Mutating a minibinder against L-2-amino-thiazoline-4-carboxylic acid hydrolase

The target was L-2-amino-thiazoline-4-carboxylic acid hydrolase from Bacillota.

Target sequence: MGKIRSTDEPVGRMAKLMAELHYFMAKEMIDRLGEEKGKEAVRAAITKFGEARAEVMLEEAKEKGLEINAETFSKIKDMPSISWEKDPDNPCDMTYCPMHDMWEQLEAEDIGALYCEIDAVLYNKFNLDFQRPLCKTNGDRCCRFIVKDRK

Starting binder sequence: GFPLENIPAEELTDYQLYLRELWRKAVFNEEVLKKKQKDPGSPPREEELKAFTAELKGFIDKLNAGTITPKDAEDLLILINPIDMDMITH

Folding the sequences together gives this model.
Amino acid sequence: MGKIRSTDEPVGRMAKLMAELHYFMAKEMIDRLGEEKGKEAVRAAITKFGEARAEVMLEEAKEKGLEINAETFSKIKDMPSISWEKDPDNPCDMTYCPMHDMWEQLEAEDIGALYCEIDAVLYNKFNLDFQRPLCKTNGDRCCRFIVKDRK
Amino acid sequence: GFPLENIPAEELTDYQLYLRELWRKAVFNEEVLKKKQKDPGSPPREEELKAFTAELKGFIDKLNAGTITPKDAEDLLILINPIDMDMITH
């Protein structure tokens, strides 16, 4: 079992707990429904979670009179990336993610990758173009984020 | 530097651990900004980058002096997680 608790700051600790919760829920769904139907159910749950998060963020933007764009996303996003680390020479490259760290310890990066699909849901709701050509859950050295205002 | 940087984590409260990581992230962003300021980028953005750097340094000074408030920490978090710097400009 991977380490859930450490001397990490509270946001990072909660991110590891979220990653572990995702793992146990997704694994149970896959075990009971089979690989294909189980992963489909997991993706549906992740999509609904992302949509719910985005709805709250969009309501906040509306209340503050902000346009729906990448600048607004950065101001009101609901999950602060305190323990995530970036490459100082390539800041779009995330070299450490506490959620990935948990899934790596659980030997479950393939299950973890299903959670990471939530990023596309959030960015799409904010009318942003999103690509992630490198992913740590796929064995790459970093997660590379490319996010642009649509149009 | 930051007064809590070298204190063992088991001696820190959760809020102090959060502030230490926030300080580390602020320093990282300042380093990234210094590298970008060496690039002869668009003249219209030069003043915006200077203002951003000055604001960030102001928060770092408060962290180092131990005078940062919870509201300051929240504002700093919003400032130093700039999708614009890393993800929007691609």

All structures and binding outcomes described here were computed, and none was measured.

Round 1. L22R and D86E were made together. The binder's Leu22, in helix 1, grazed the target's Ile82, while its Asp86, in helix 3, formed a salt bridge with the target's Lys86. The variant ranked far worse than the starting design and could not be placed reliably on the target. Glutamate keeps aspartate's charge, so putting a long, charged arginine beside a hydrophobic residue was perhaps the greater disturbance, but the two effects could not be separated.

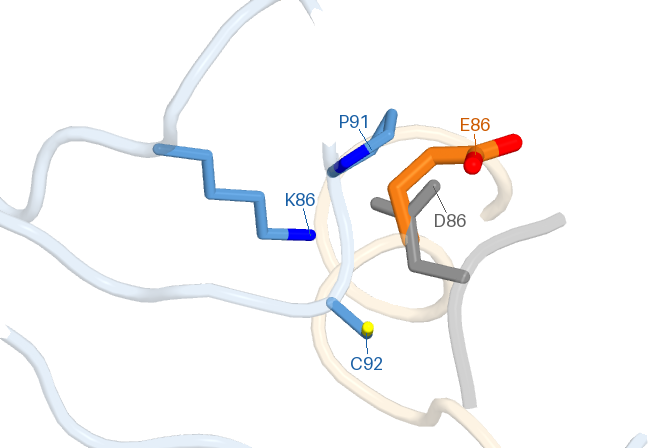
D86E near the target's Lys86, Pro91 and Cys92, with the variant laid onto the earlier pose, the old side chain gray, the new one orange and target residues blue. Throughout, dashed lines are the polar contacts of just the one model drawn; some don't hold up in repeat predictions, and the text doesn't count them.

Round 2. M87L replaced a helix 3 methionine that rested against the target's Val147. The ranking was essentially unchanged, and the starting sequence remained the working design. Leu87 lay against the target's Ser74 instead and made a backbone hydrogen bond to its Tyr123, apparently trading one set of contacts for another of similar value.

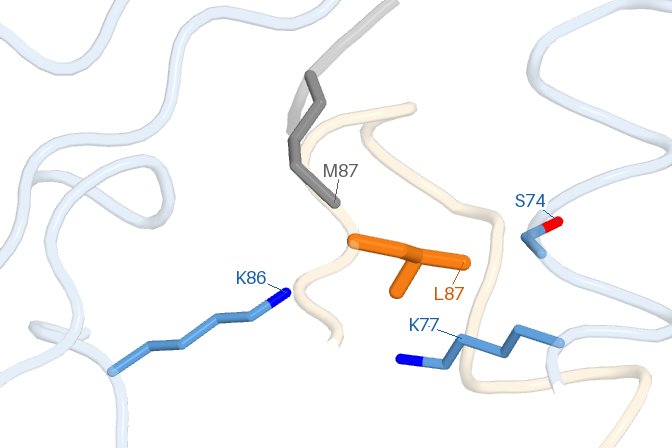
M87L with the target's Ser74, Lys77 and Lys86, the old binder laid onto the new pose.

Round 3. L17V shortened a helix 1 side chain that leaned on the target's Glu9. This design was predicted to bind worse and had no dependable pose. Valine reaches less far than leucine and is less at home in a helix, either of which could have mattered.

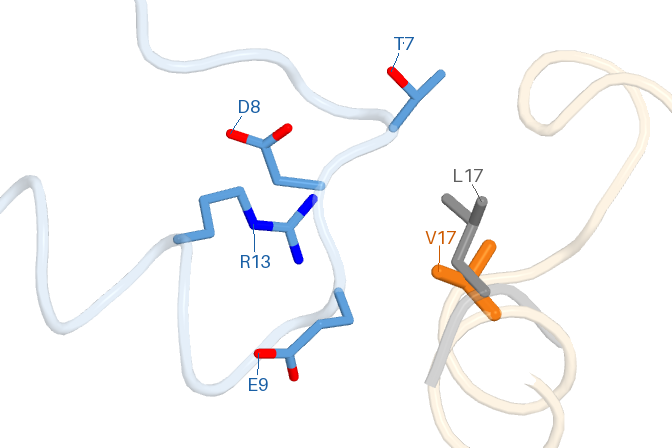
L17V beside the target's Thr7, Asp8, Glu9 and Arg13.

Round 4. M87F and I88M altered neighbors in helix 3, where Met87 contacted the target's Val147 and Ile88 only brushed it. The pair ranked better and became the working design. Phe87 kept the Val147 contact, and Met88 just reached the target's Cys92. Nearby, the binder's Asp84 gained a backbone hydrogen bond to the target's Lys86, and its Met85 met the target's Phe73. The end of the binder may have settled more snugly, though neither mutation could be credited alone.

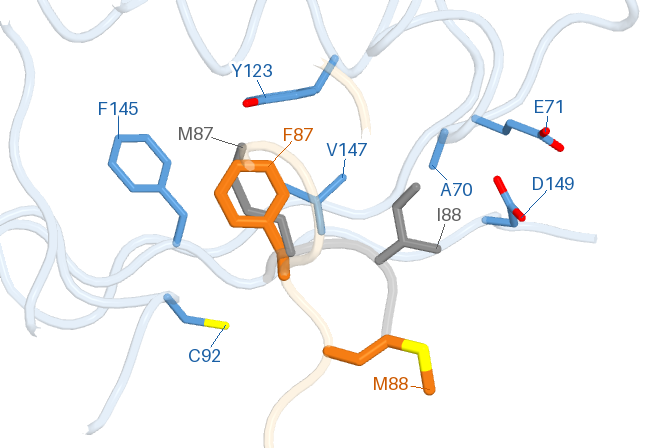
M87F and I88M among target residues including Cys92, Tyr123, Phe145 and Val147.

Round 5. D14N and E21D both fell in helix 1. Asp14 touched the target's Pro10 and formed a salt bridge with its Arg13, while Glu21 lay against the target's Glu9. Predicted binding was far worse, and no convincing complex emerged. Asparagine lacks the charge for that salt bridge, a plausible cause, although shortening residue 21 may also have contributed.

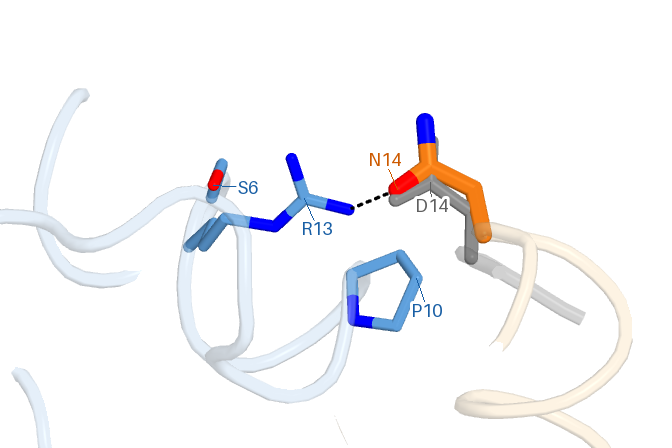
D14N with the target's Ser6, Pro10 and Arg13.

Round 6. V32T was combined with L77W. Val32, in helix 1, sat against the target's Pro91, and Leu77, in helix 3, against the target's Pro80 and Ile82. The combination ranked worse, with its placement left uncertain. Threonine adds polarity to one hydrophobic contact and tryptophan adds bulk to the other, so either might have been responsible.

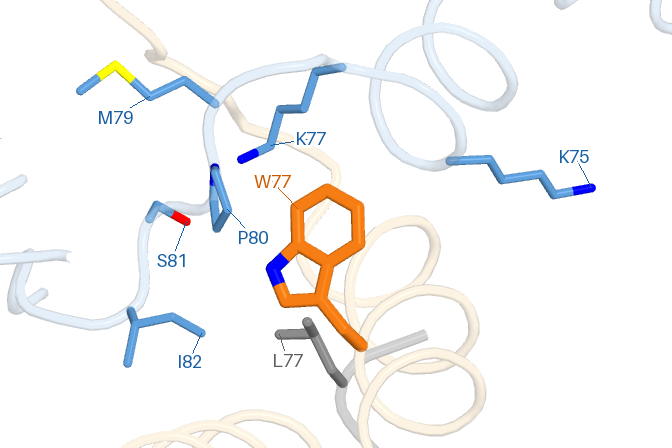
L77W near target residues including Lys75, Pro80, Ser81 and Ile82.

Round 7. V32T was next made alone, at the same contact with the target's Pro91. It ranked worse than the working design. Thr32 hardly reached the proline, the binder shifted, and its Asp84 lost hydrogen bonds to the target's Ser81 and Lys86. Threonine is nearly valine's shape, so the likely trouble was a hydroxyl where a methyl had suited the nonpolar ring. Round 6 therefore said little about tryptophan itself.

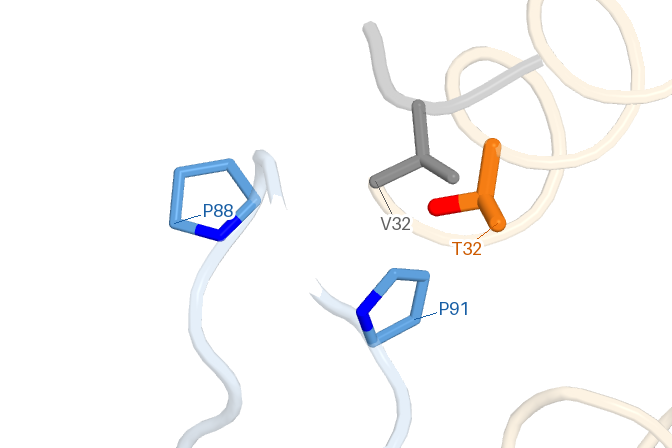
V32T beside the target's Pro88 and Pro91.

Round 8. P82V came with M88I, which restored the original residue 88. In helix 3, Pro82 had only a slight contact with the target's Ser74, as did Met88 with its Cys92. The result was predicted to bind better and was carried forward. Val82 met the target's Lys75, while Ile88 nestled against the target's Cys92, Phe145 and Val147 and formed a backbone-to-backbone hydrogen bond with Val147. These gains apparently outweighed the loss of hydrogen bonds from the binder's Asp84. Isoleucine had made little contact here at the start, so its fit probably depended on the changes at 82 and 87.

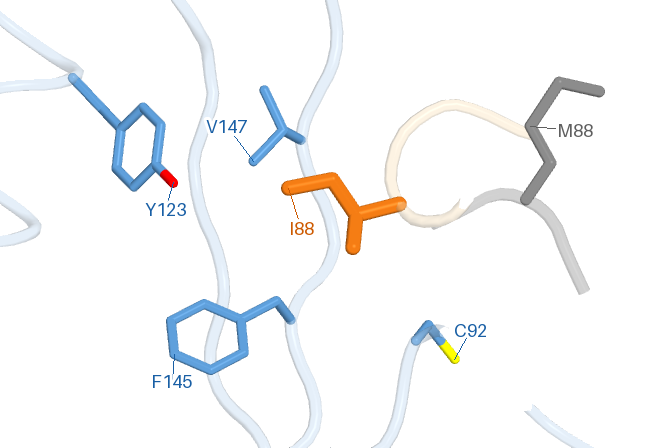
M88I with the target's Cys92, Tyr123, Phe145 and Val147, the old binder laid onto the new pose.

Round 9. E10D and L17Y changed a loop glutamate that touched the target's Thr7 and the helix 1 leucine that now spanned Thr7 and Glu9. This variant ranked worse. Tyr17 contacted target residues 7 to 9 and hydrogen-bonded to the Thr7 backbone, but Asp10 held no consistent contact. The pose also moved, pulling the binder's Ala9 off Thr7. The larger ring may have won its contacts at the expense of the overall fit.

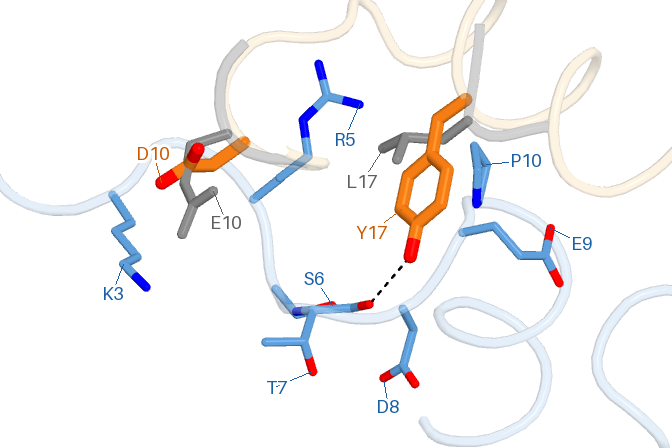
L17Y and E10D along the target stretch that includes Thr7, Asp8, Glu9 and Pro10.

Round 10. L22Y put an aromatic ring in place of the leucine that grazed the target's Ile82. On its own, this mutation ranked far worse and left the binding pose unresolved. So slight a contact does not explain the drop. Taken with round 1, it suggests that the position has little room for a larger, more polar residue, or that leucine supports the binder's own fold.

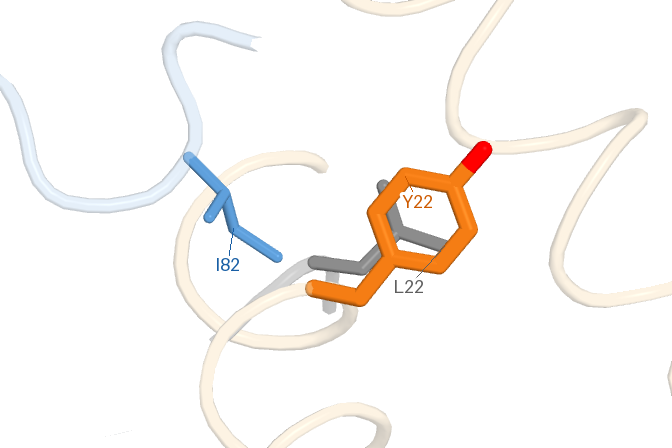
L22Y next to the target's Ile82.

Round 11. D14M was paired with M85Y. The binder's Asp14 held the salt bridge to the target's Arg13, and its Met85 lay across the target's Ala70, Phe73 and Ser74. The design was predicted to bind far worse. Met14 touched Pro10 but could not replace the charge pair, Tyr85 kept only Ser74, and the binder's Ile88 came away from the target's Cys92 and Phe145. Both ends of the interface had suffered, so the cost may have been shared.

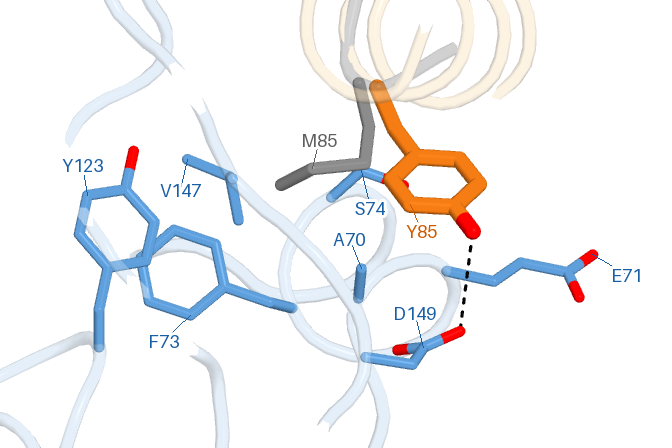
M85Y among target residues including Ala70, Phe73, Ser74 and Tyr123.

Round 12. Y18E replaced the helix 1 tyrosine that covered the target's Pro10 and Val11. The mutant ranked far worse, and no trustworthy pose was found. It had exchanged a broad ring for a carboxylate facing nonpolar residues, with the target's acidic Glu9 nearby. Both lost packing and unfavorable charge were likely penalties.

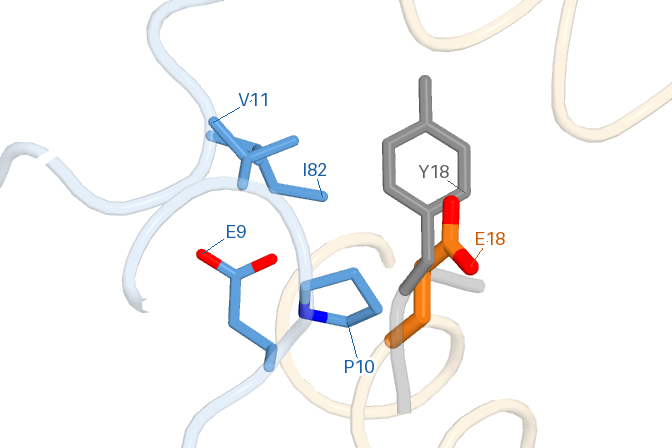
Y18E with the target's Glu9, Pro10, Val11 and Ile82.

Round 13. E10N and L17V revisited the binder's Glu10, which touched the target's Thr7, and Leu17, which touched Thr7 and Glu9. Together they ranked worse. Asn10 scarcely reached Thr7, and Val17 retained only Glu9. Both shorter side chains seemed to loosen the hold on this target loop, although round 3 suggested that valine alone could account for the decline.

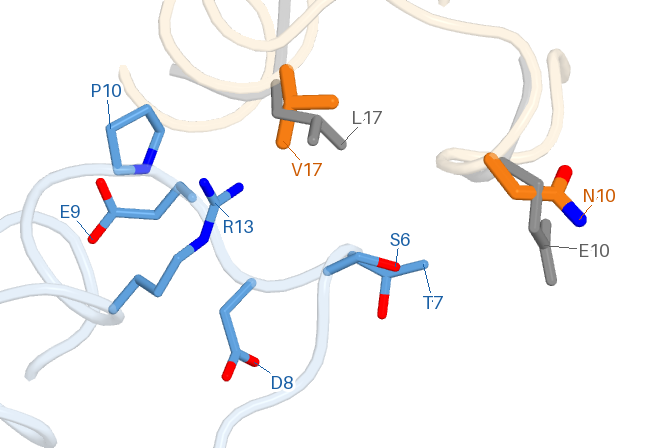
L17V and E10N near target residues including Thr7, Asp8 and Glu9.

Round 14. D14F and L77F introduced phenylalanines at the binder's salt bridge to the target's Arg13 and at its contact with the target's Pro80. The ranking was far worse, with no reliable placement of the binder. Losing the charge at 14 again offered an explanation, though crowding at 77 could not be excluded.

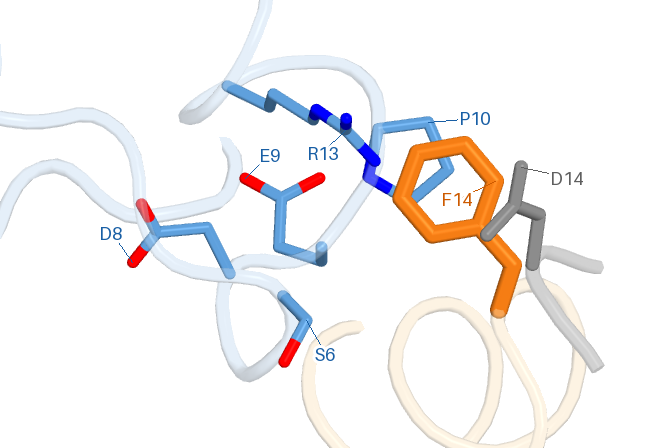
D14F near target residues including Glu9, Pro10 and Arg13.

Round 15. E21R reversed the charge of a helix 1 residue lying against the target's Glu9 and Ile82. It was predicted to bind far better and became the working design. Arg21 kept both contacts, added the target's Ser83, hydrogen-bonded to the backbone of the target's Ile82 and Trp84, and formed a salt bridge with its Glu85. The binder's Leu22 and Ile80 also closed on Ile82, although Glu10 and Leu17 let go of the target's Thr7. Glutamate had probably been a poor match for these acidic surroundings, whereas arginine offered the opposite charge, longer reach and hydrogen-bond donors.

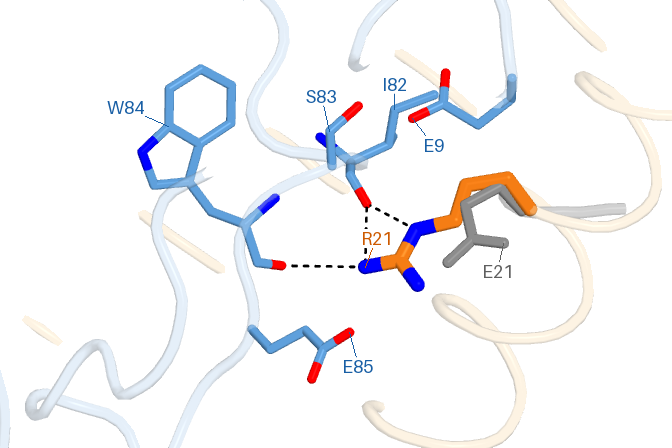
E21R with the target's Glu9, Ile82, Ser83, Trp84 and Glu85.

Round 16. D14F was tried with V82E. The binder's Asp14 contacted the target's Pro10 and Arg13, and its Val82 now rested on the target's Ser74. This pair ranked far worse. Phe14 lay against Pro10 and Arg13 with no salt bridge, and Glu82 touched the target's Lys75 without forming one. The binder's Arg21 also lost its hold on the target's Ser83 and Trp84. Packing seemed a poor substitute for charge at 14, though Glu82 may have added to the loss.

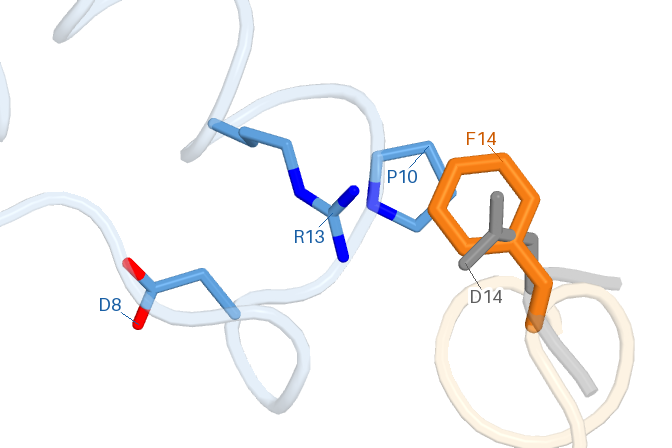
D14F beside the target's Asp8, Pro10 and Arg13.

The best design overall came from round 15. It differed from the start by E21R, P82V and M87F, ranked far better, and had a confidently predicted interface.

Final binder sequence: GFPLENIPAEELTDYQLYLRRLWRKAVFNEEVLKKKQKDPGSPPREEELKAFTAELKGFIDKLNAGTITPKDAEDLLILINVIDMDFITH

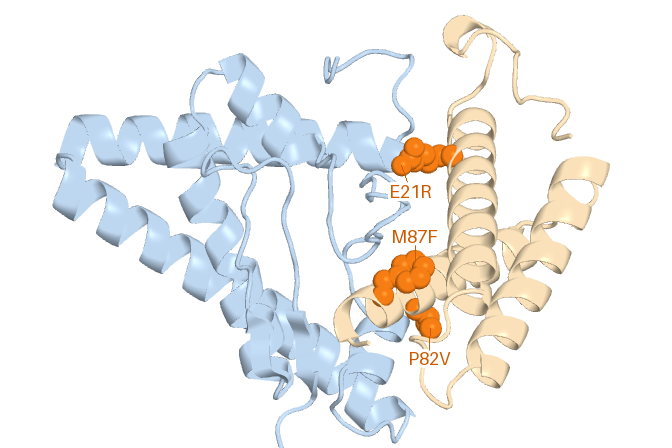
The final complex, with the target pale blue, the binder pale orange and side chains that differ from the start shown as orange spheres.

Against this target, the predictions favor a binder whose helix 1 carries two well-placed charges. Arginine at 21 has the clearest support, reaching the target's Glu85 and the backbone beside it. Aspartate at 14 should stay opposite the target's Arg13: every variant lacking it ranked far worse, although each carried a second mutation. On the same helix, the predictions favor leucine at 17, tyrosine at 18 over the target's Val11 and Ile82, leucine at 22 against Ile82, and valine at 32 against the target's Pro88 and Pro91.

In helix 3 they favor hydrophobic side chains, on evidence mostly from paired mutations. Leu77 meets the target's Pro80 and Ile82, Val82 its Ser74, and Met85 its Ala70, Phe73 and Ser74. Phe87 ends up against the target's Lys86 and Pro91, and Ile88 against its Cys92, Phe145 and Val147. The changes to avoid are an acid at binder position 18 or 21, valine at 17, tyrosine at 22, a hydroxyl at 32 and, probably, loss of the negative charge at 14.